# Nanobody design against a bacterial cyclic nucleotide-binding domain-containing protein

Target sequence: MSELARIETVVFLQSVDVFSYCKAEEVLRIAAIAQERSVAAGEKIYSANEPAEAMFCVVRGSVKVEPGNGETKIVGPLATFGGVDILRSRLRTTSATAETDTLLLAIESDDLFDLLSNNIEIVKALFRHLIERFQHE

Starting nanobody, numbered sequentially along the chain: QVQLVESGGGLVQAGGSLRLSCAASGFTHPPIVSAWYRQAPGKEREWVAAINARNGFTKYADSVKGRFTISRDNAKNTVYLQMNSLKPEDTAVYYCYVDSDETYWGQGTQVTVSA

Computed backbone of the complex, before any changes:
């Protein structure tokens, strides 16, 4: 049985950084493809050099994302991880491990791309987020 | 250069209140998510509360829900943590966290709650 009710999932996803420009109806479609994943403290979520097949949103808990070189990141609620690699269709360049008992929403890359191919407004919202995150205006 | 400066920490008796502030400067992109983490001696850093800067949605760790309130003043680019009904187990260094173009951490402010 899911830990989150459907309405709670929609409200949460609308406030996740990458989806914050999506409208409620668009978030409803994203919620339909999101799957809960509970991970125990210390459990690997993915390792470097694995195929990037999902992106993740943190519902509660925290995740350590360790690049091969460079600074370790801690990702907490309302933030996402693993999404850049699936957009580039690349292997994981980082490893992700739960720091504490953690609840995630996973969105598989195939499901995401199917959704995007039929929902231009979601694509536009994602582009707006990426532009604001990675470029100066 | 991005800087996060926490303030408002200190010593307080159990049942008391403190308000932490995190002033952010040097950002070239608007913050997206702000949060507070804490680290007690000998423990891992843990998430406490988060706020989405665009729509104001908040989320709290179960251990602080109902006692702590995160808020944000977008005009001042400042995030607050109102901590009420403090308990000795809330004793920790509290860190400000901001997600924008990258993730940024403050240097921390000590909160000590005496029995």
């Amino acid at each position: 049985m899911s830990e989150l009710a459907r309405i709670e999932t929609v409200v949460f996803l609308q406030s996740v950084d990458v989806f914050s420009y999506c409208k409620a109806e668009e978030v409803l479609r994203i919620a339909a493809i999101a799957q809960e994943r509970s991970v125990a403290a210390g459990e690997k979520i993915y390792s470097a050099n694995e195929p990037a097949e999902a992106m993740f949103c943190v519902v509660r808990g925290s995740v350590k994302v360790e690049p091969g070189n460079g600074e370790t990141k801690i990702v907490g609620p309302l933030a996402t991880f693993g999404g850049v690699d699936i957009l580039r269709s690349r292997l994981r360049t980082t490893s992700a491990t739960a720091e504490t008992d953690t609840l995630l929403l996973a969105i598989e890359s195939d499901d995401l791309f199917d959704l995007l191919s039929n929902n231009i407004e979601i694509v536009k919202a994602l582009f707006r987020h990426l532009i604001e995150r990675f470029q100066h205006e | 250069q991005v800087q996060l400066v926490e303030s408002g920490g200190g010593l307080v008796q159990a049942g008391g209140s403190l308000r932490l502030s995190c002033a952010a400067s040097g950002f070239t992109h608007p913050p997206i998510v702000s949060a507070w983490y804490r680290q007690a001696p000998g423990k891992e850093r843990e998430w406490v509360a988060a706020i989405n800067a665009r729509n104001g949605f908040t989320k709290y760790a179960d251990s602080v829900k109902g006692r702590f309130t995160i808020s944000r003043d977008n005009a001042k680019n400042t995030v607050y943590l109102q901590m009420n009904s403090l308990k000795p187990e809330d004793t920790a260094v509290y860190y400000c966290y901001v997600d924008s173009d990258e993730t940024y951490w403050g240097q921390g402010t000590q909160v000590t709650v005496s029995a």

All structures and binding outcomes here came from computation, and none was measured in an experiment.

## Asp99→Glu

In the binder's CDR3, Asp99 formed a salt bridge with target Arg133 but also lay near the like-charged target Asp17. The Glu variant ranked worse than the starting design, which remained the baseline. It could not be placed reliably on the target. The longer side chain may have fitted the bridge poorly while keeping a negative charge near Asp17.

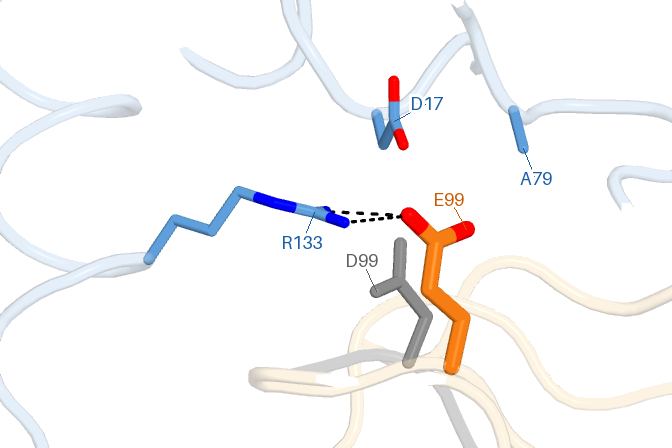
Asp99→Glu beside target Asp17 and Arg133, with the old side chain in gray, the new one in orange and target residues in blue. Each close-up shows one of several predicted models, with close polar atoms joined by dashes; the description keeps to bonds found in a majority of the models.

## Asp101→His

Asp101, also in CDR3, only grazed target Arg133 and Phe134. The calculation disfavored histidine here and gave no trustworthy complex. Such faint original contacts did not explain the loss.

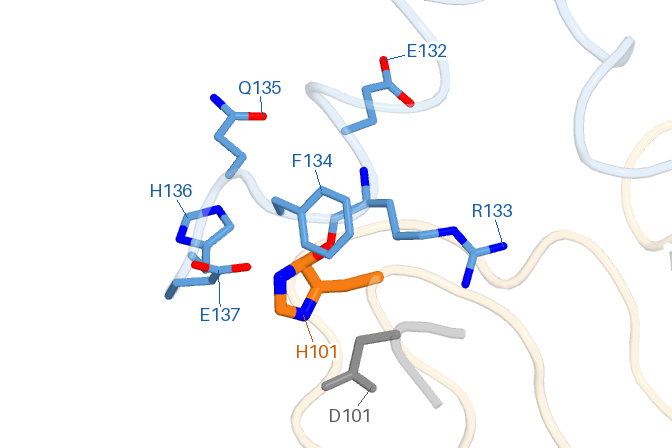
Asp101→His near target Arg133, Phe134 and His136.

## His29→Phe/Arg54→Pro

CDR1 His29 rested against target Glu132, Arg133, Gln135 and His136 and hydrogen-bonded to the Gln135 backbone. CDR2 Arg54 hydrogen-bonded to target Ser20 and Tyr21 and formed a salt bridge with Glu132. The double variant was a poorer predicted binder, with an uncertain binding mode. Neither new side chain could supply those polar bonds, so either change might have been responsible.

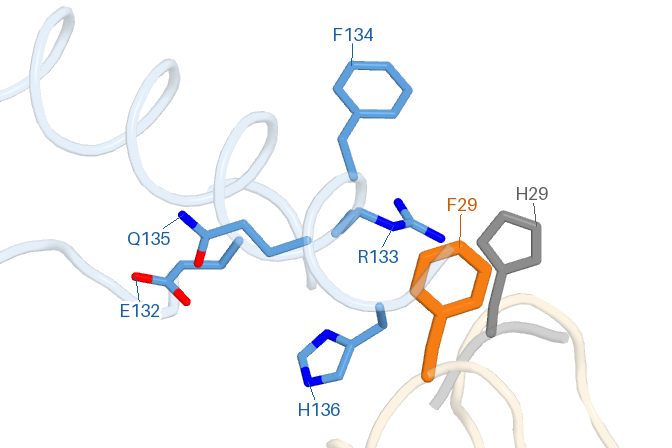
His29→Phe beside target residues Glu132 through His136.

## Ile32→Tyr

Ile32 in CDR1 lay against target Asp17 and Arg133. Tyrosine was predicted to be harmful, and no dependable structure emerged. Its ring may have been too large for the space beside these charged residues.

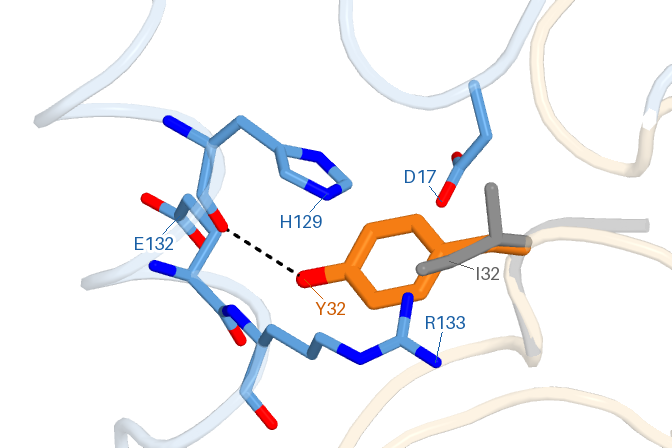
Ile32→Tyr near target Asp17 and Arg133.

## His29→Ile/Asp99→Glu

This variant altered both binder His29, which contacted target Glu132, Arg133, Gln135 and His136, and binder Asp99, the partner of Arg133. It ranked worse, and its position on the target was unresolved. Because Glu99 had already been disfavored alone, the effect of Ile29 remained unclear.

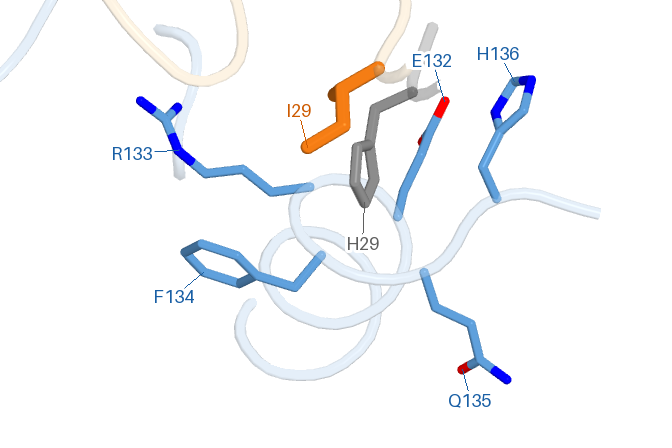
His29→Ile near target Arg133, Gln135 and His136.

## Ile32→Ser/Glu102→Arg

Binder Ile32 contacted target Asp17 and Arg133, whereas Glu102 in CDR3 had no lasting contact with the target. The pair was favored by the calculation and became the baseline. Ser32 just brushed Asp17, Arg102 found no steady partner, and binder His29 lost its bond to the target Gln135 backbone. A small polar residue might have suited the charged surface, or the charge reversal might have helped from a distance. Neither change was tested alone.

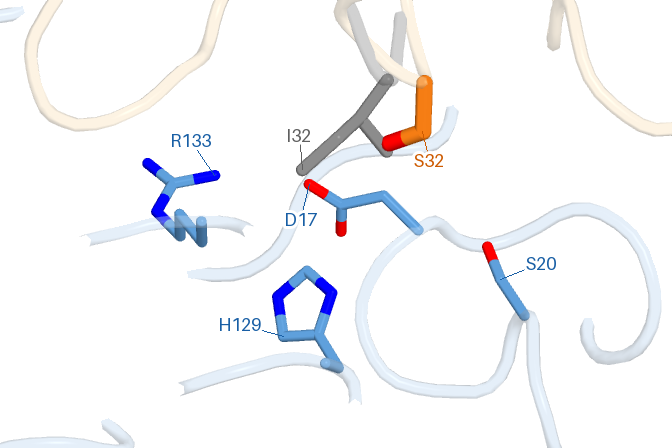
Ile32→Ser near target Asp17, Ser20 and Arg133.

## Asn52→Leu/Asp99→Glu

Asn52 in CDR2 sat against target Ser15 and hydrogen-bonded to its backbone. In this baseline, binder Asp99 bridged to target Lys73 and Arg133, still close to Asp17. The variant was expected to be a much weaker binder and yielded no credible complex. Leucine could not have kept the side-chain hydrogen bond, which may have added to the penalty already seen with Glu99.

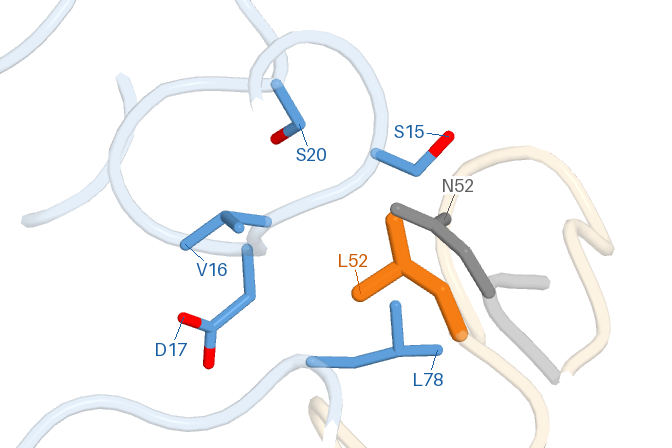
Asn52→Leu near target Ser15, Asp17 and Leu78.

## Asp101→Gln

The backbone of binder Asp101 now hydrogen-bonded to that of target Arg133. With glutamine, the design ranked worse. Gln101 leaned on target Phe134 instead, and binder Arg54 lost its hydrogen bond to target Tyr21. Like histidine, glutamine was larger than aspartate and lacked its charge, so either property might have mattered.

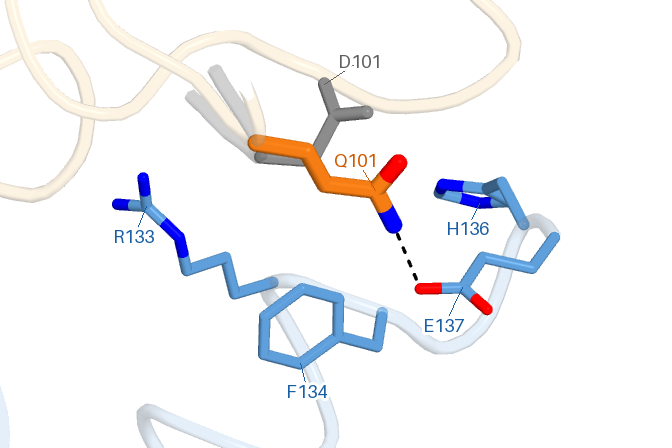
Asp101→Gln beside target Arg133 and Phe134.

## Thr103→Ile

Thr103 in CDR3 made only glancing contact with target Lys73. Isoleucine was predicted to be helpful and was carried forward. It packed against Lys73, while binder His29 gained contact with target His136 and binder Arg54 lost its bond to Tyr21. The extra hydrocarbon probably suited the nonpolar stem of the lysine.

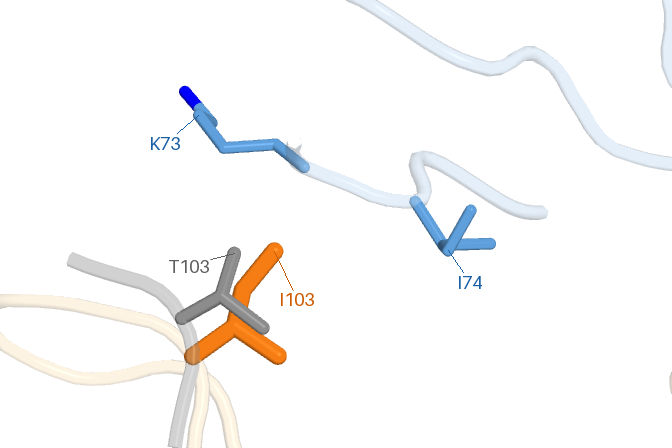
Thr103→Ile next to target Lys73 and Ile74.

## His29→Gln

In the current baseline, binder His29 lay against target Phe134 and His136. The Gln variant ranked far worse. Gln29 contacted target Gln135 and hydrogen-bonded to its backbone, and binder Arg54 recovered its bond to Tyr21. These bonds apparently did not make up for losing the histidine ring's fit against the target.

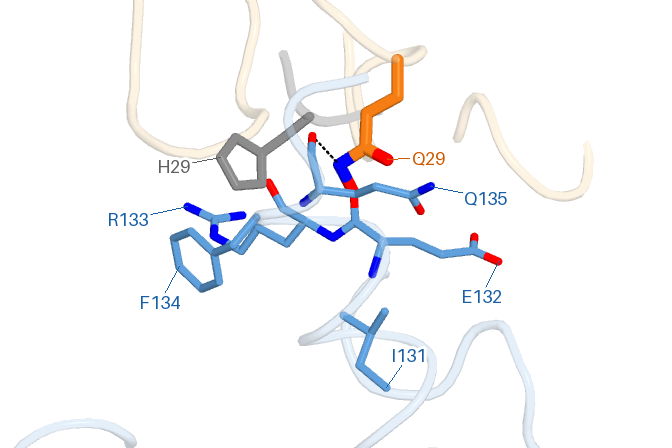
His29→Gln near target Arg133, Phe134 and Gln135, with the old binder laid onto the new pose.

## Asp99→Leu

Binder Asp99 still combined a salt bridge to target Arg133 with an unfavorable approach to Asp17. The Leu variant was a better predicted binder and took over as the baseline. Leu99 packed against Asp17, which binder Val33 no longer touched. Binder Trp47 and Phe57 gained contacts with target Gly61 and Phe12, respectively, and binder Asn55 bonded to Ser15. Together with the Glu result, this suggested that an acid near Asp17 cost more than the salt bridge returned.

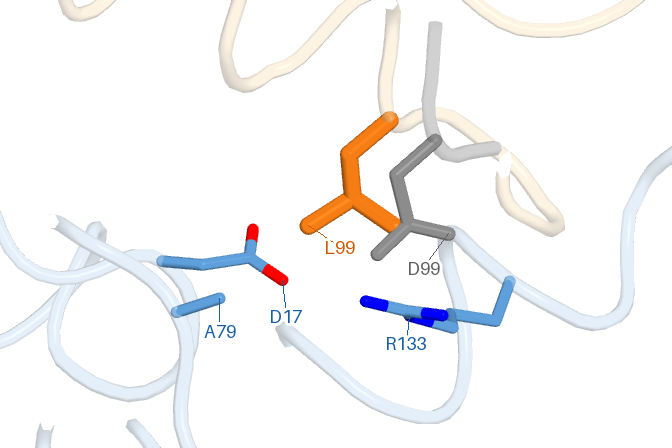
Asp99→Leu near target Asp17, Ala79 and Arg133.

## Tyr97→Trp

Tyr97 in CDR3 hydrogen-bonded to the backbone of Ile74, on a target strand. Tryptophan ranked better and joined the baseline. It kept that bond, presumably through its ring NH. The larger ring may have covered the strand more fully, although the contacts showed no difference to explain the gain.

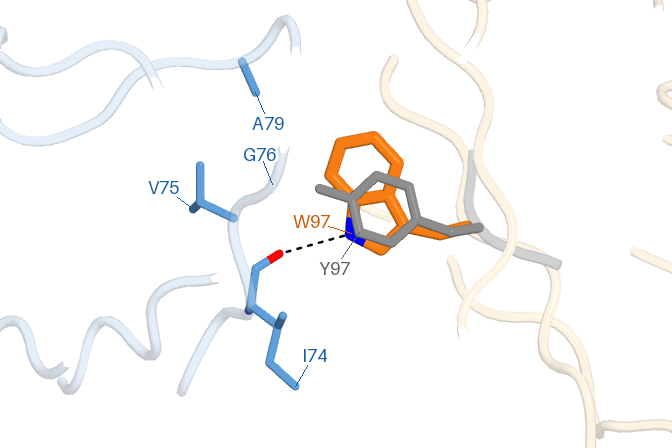
Tyr97→Trp alongside target Ile74, Val75 and Gly76.

## Phe57→Glu

Phe57 in CDR2 covered target Val11, Phe12, Ser15 and Leu78, a largely hydrophobic patch. The calculation disfavored glutamate, which retained only the Ser15 contact. Binder Ser32 and Val33 settled against target Asp17 and binder Asn52 bonded to Ser20, but the contacts gained with Leu99 at Gly61, Ser15 and Asp17 disappeared. A charged side chain was probably a poor substitute for a ring on this greasy surface.

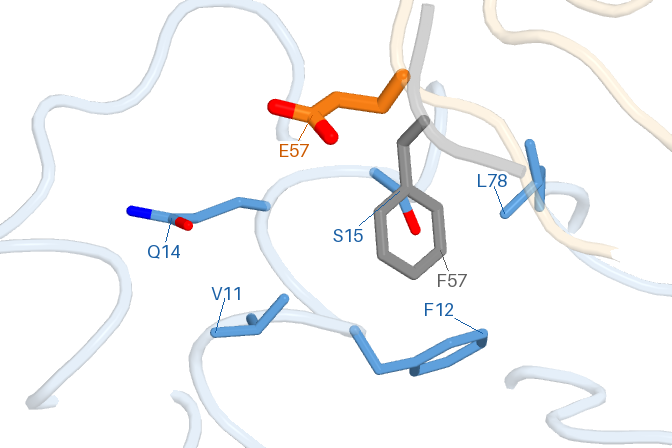
Phe57→Glu facing target Val11, Phe12, Ser15 and Leu78.

## Ala50→Leu/Phe57→Asp

Both CDR2 residues touched target Leu78, with Phe57 also reaching Val11, Phe12 and Ser15. The variant was a far poorer predicted binder and could not be positioned with confidence. Asp57 likely shared the drawback of Glu57, and Leu50 might have crowded Leu78, but their effects were not separated.

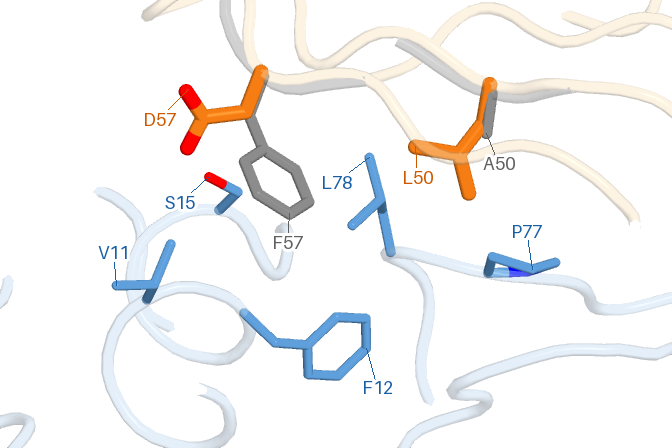
Ala50→Leu/Phe57→Asp near target Phe12 and Leu78, with the variant laid onto the earlier design's pose.

## Ser32→Glu/Ile103→Phe

By this point, binder Ser32 hydrogen-bonded to target Asp17, and binder Ile103 lightly touched target Lys73, Ile74 and Val75. The pair ranked far worse, leaving no reliable structure to inspect. Glu32 could have repelled Asp17, Phe103 could have been too bulky beside the strand, or both.

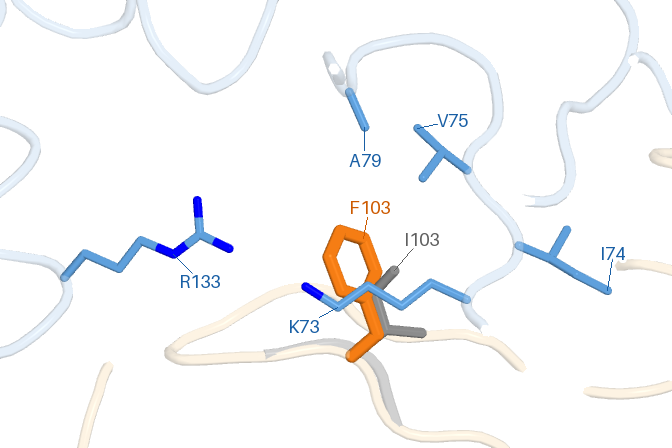
Ile103→Phe near target Lys73, Ile74 and Val75, with the variant laid onto the earlier design's pose.

## Resulting design

The best design carried Ile32→Ser/Tyr97→Trp/Asp99→Leu/Glu102→Arg/Thr103→Ile. It ranked far better than the start, and its interface was predicted with confidence.

Final sequence: QVQLVESGGGLVQAGGSLRLSCAASGFTHPPSVSAWYRQAPGKEREWVAAINARNGFTKYADSVKGRFTISRDNAKNTVYLQMNSLKPEDTAVYYCWVLSDRIYWGQGTQVTVSA

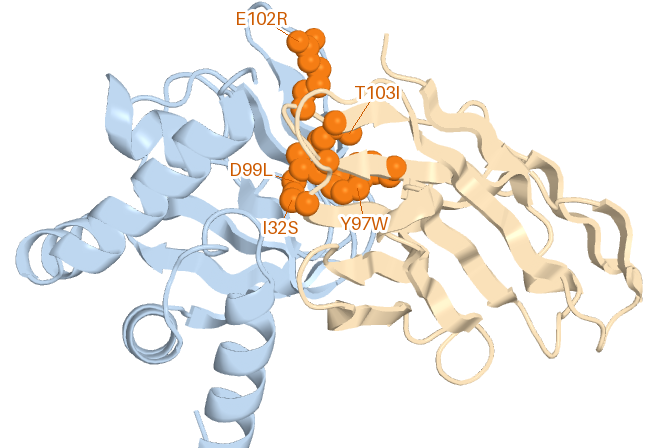
The whole final complex, with the target in pale blue, the binder in pale orange and the side chains that differ from the start as orange spheres.

## What the predictions favored against this target

The calculations favored nonpolar cover for the target's Val11, Phe12 and Leu78. Binder Phe57 spanned this patch, supported by Val33, Ala50 and Lys59, and variants with an acid at 57 ranked lower. Nearby, binder Asn52 and Asn55 hydrogen-bonded to target Ser15, and binder Arg54 to Tyr21.

Around target Asp17, the preferred binder side chains were uncharged: leucine at 99 and a small serine at 32, though serine arrived only together with Arg102. Acids facing Asp17 were best avoided, even at the cost of a salt bridge to Arg133, as was a bulky ring at 32.

Along the target stretch from Lys73 to Pro77, the predictions favored tryptophan at binder position 97 and isoleucine at 103, backed by framework Tyr37, Trp47 and Trp105. At target Arg133 and Phe134, where the backbone of binder Ser100 also bonded, they favored keeping binder His29 and Asp101, since every variant that replaced either ranked worse.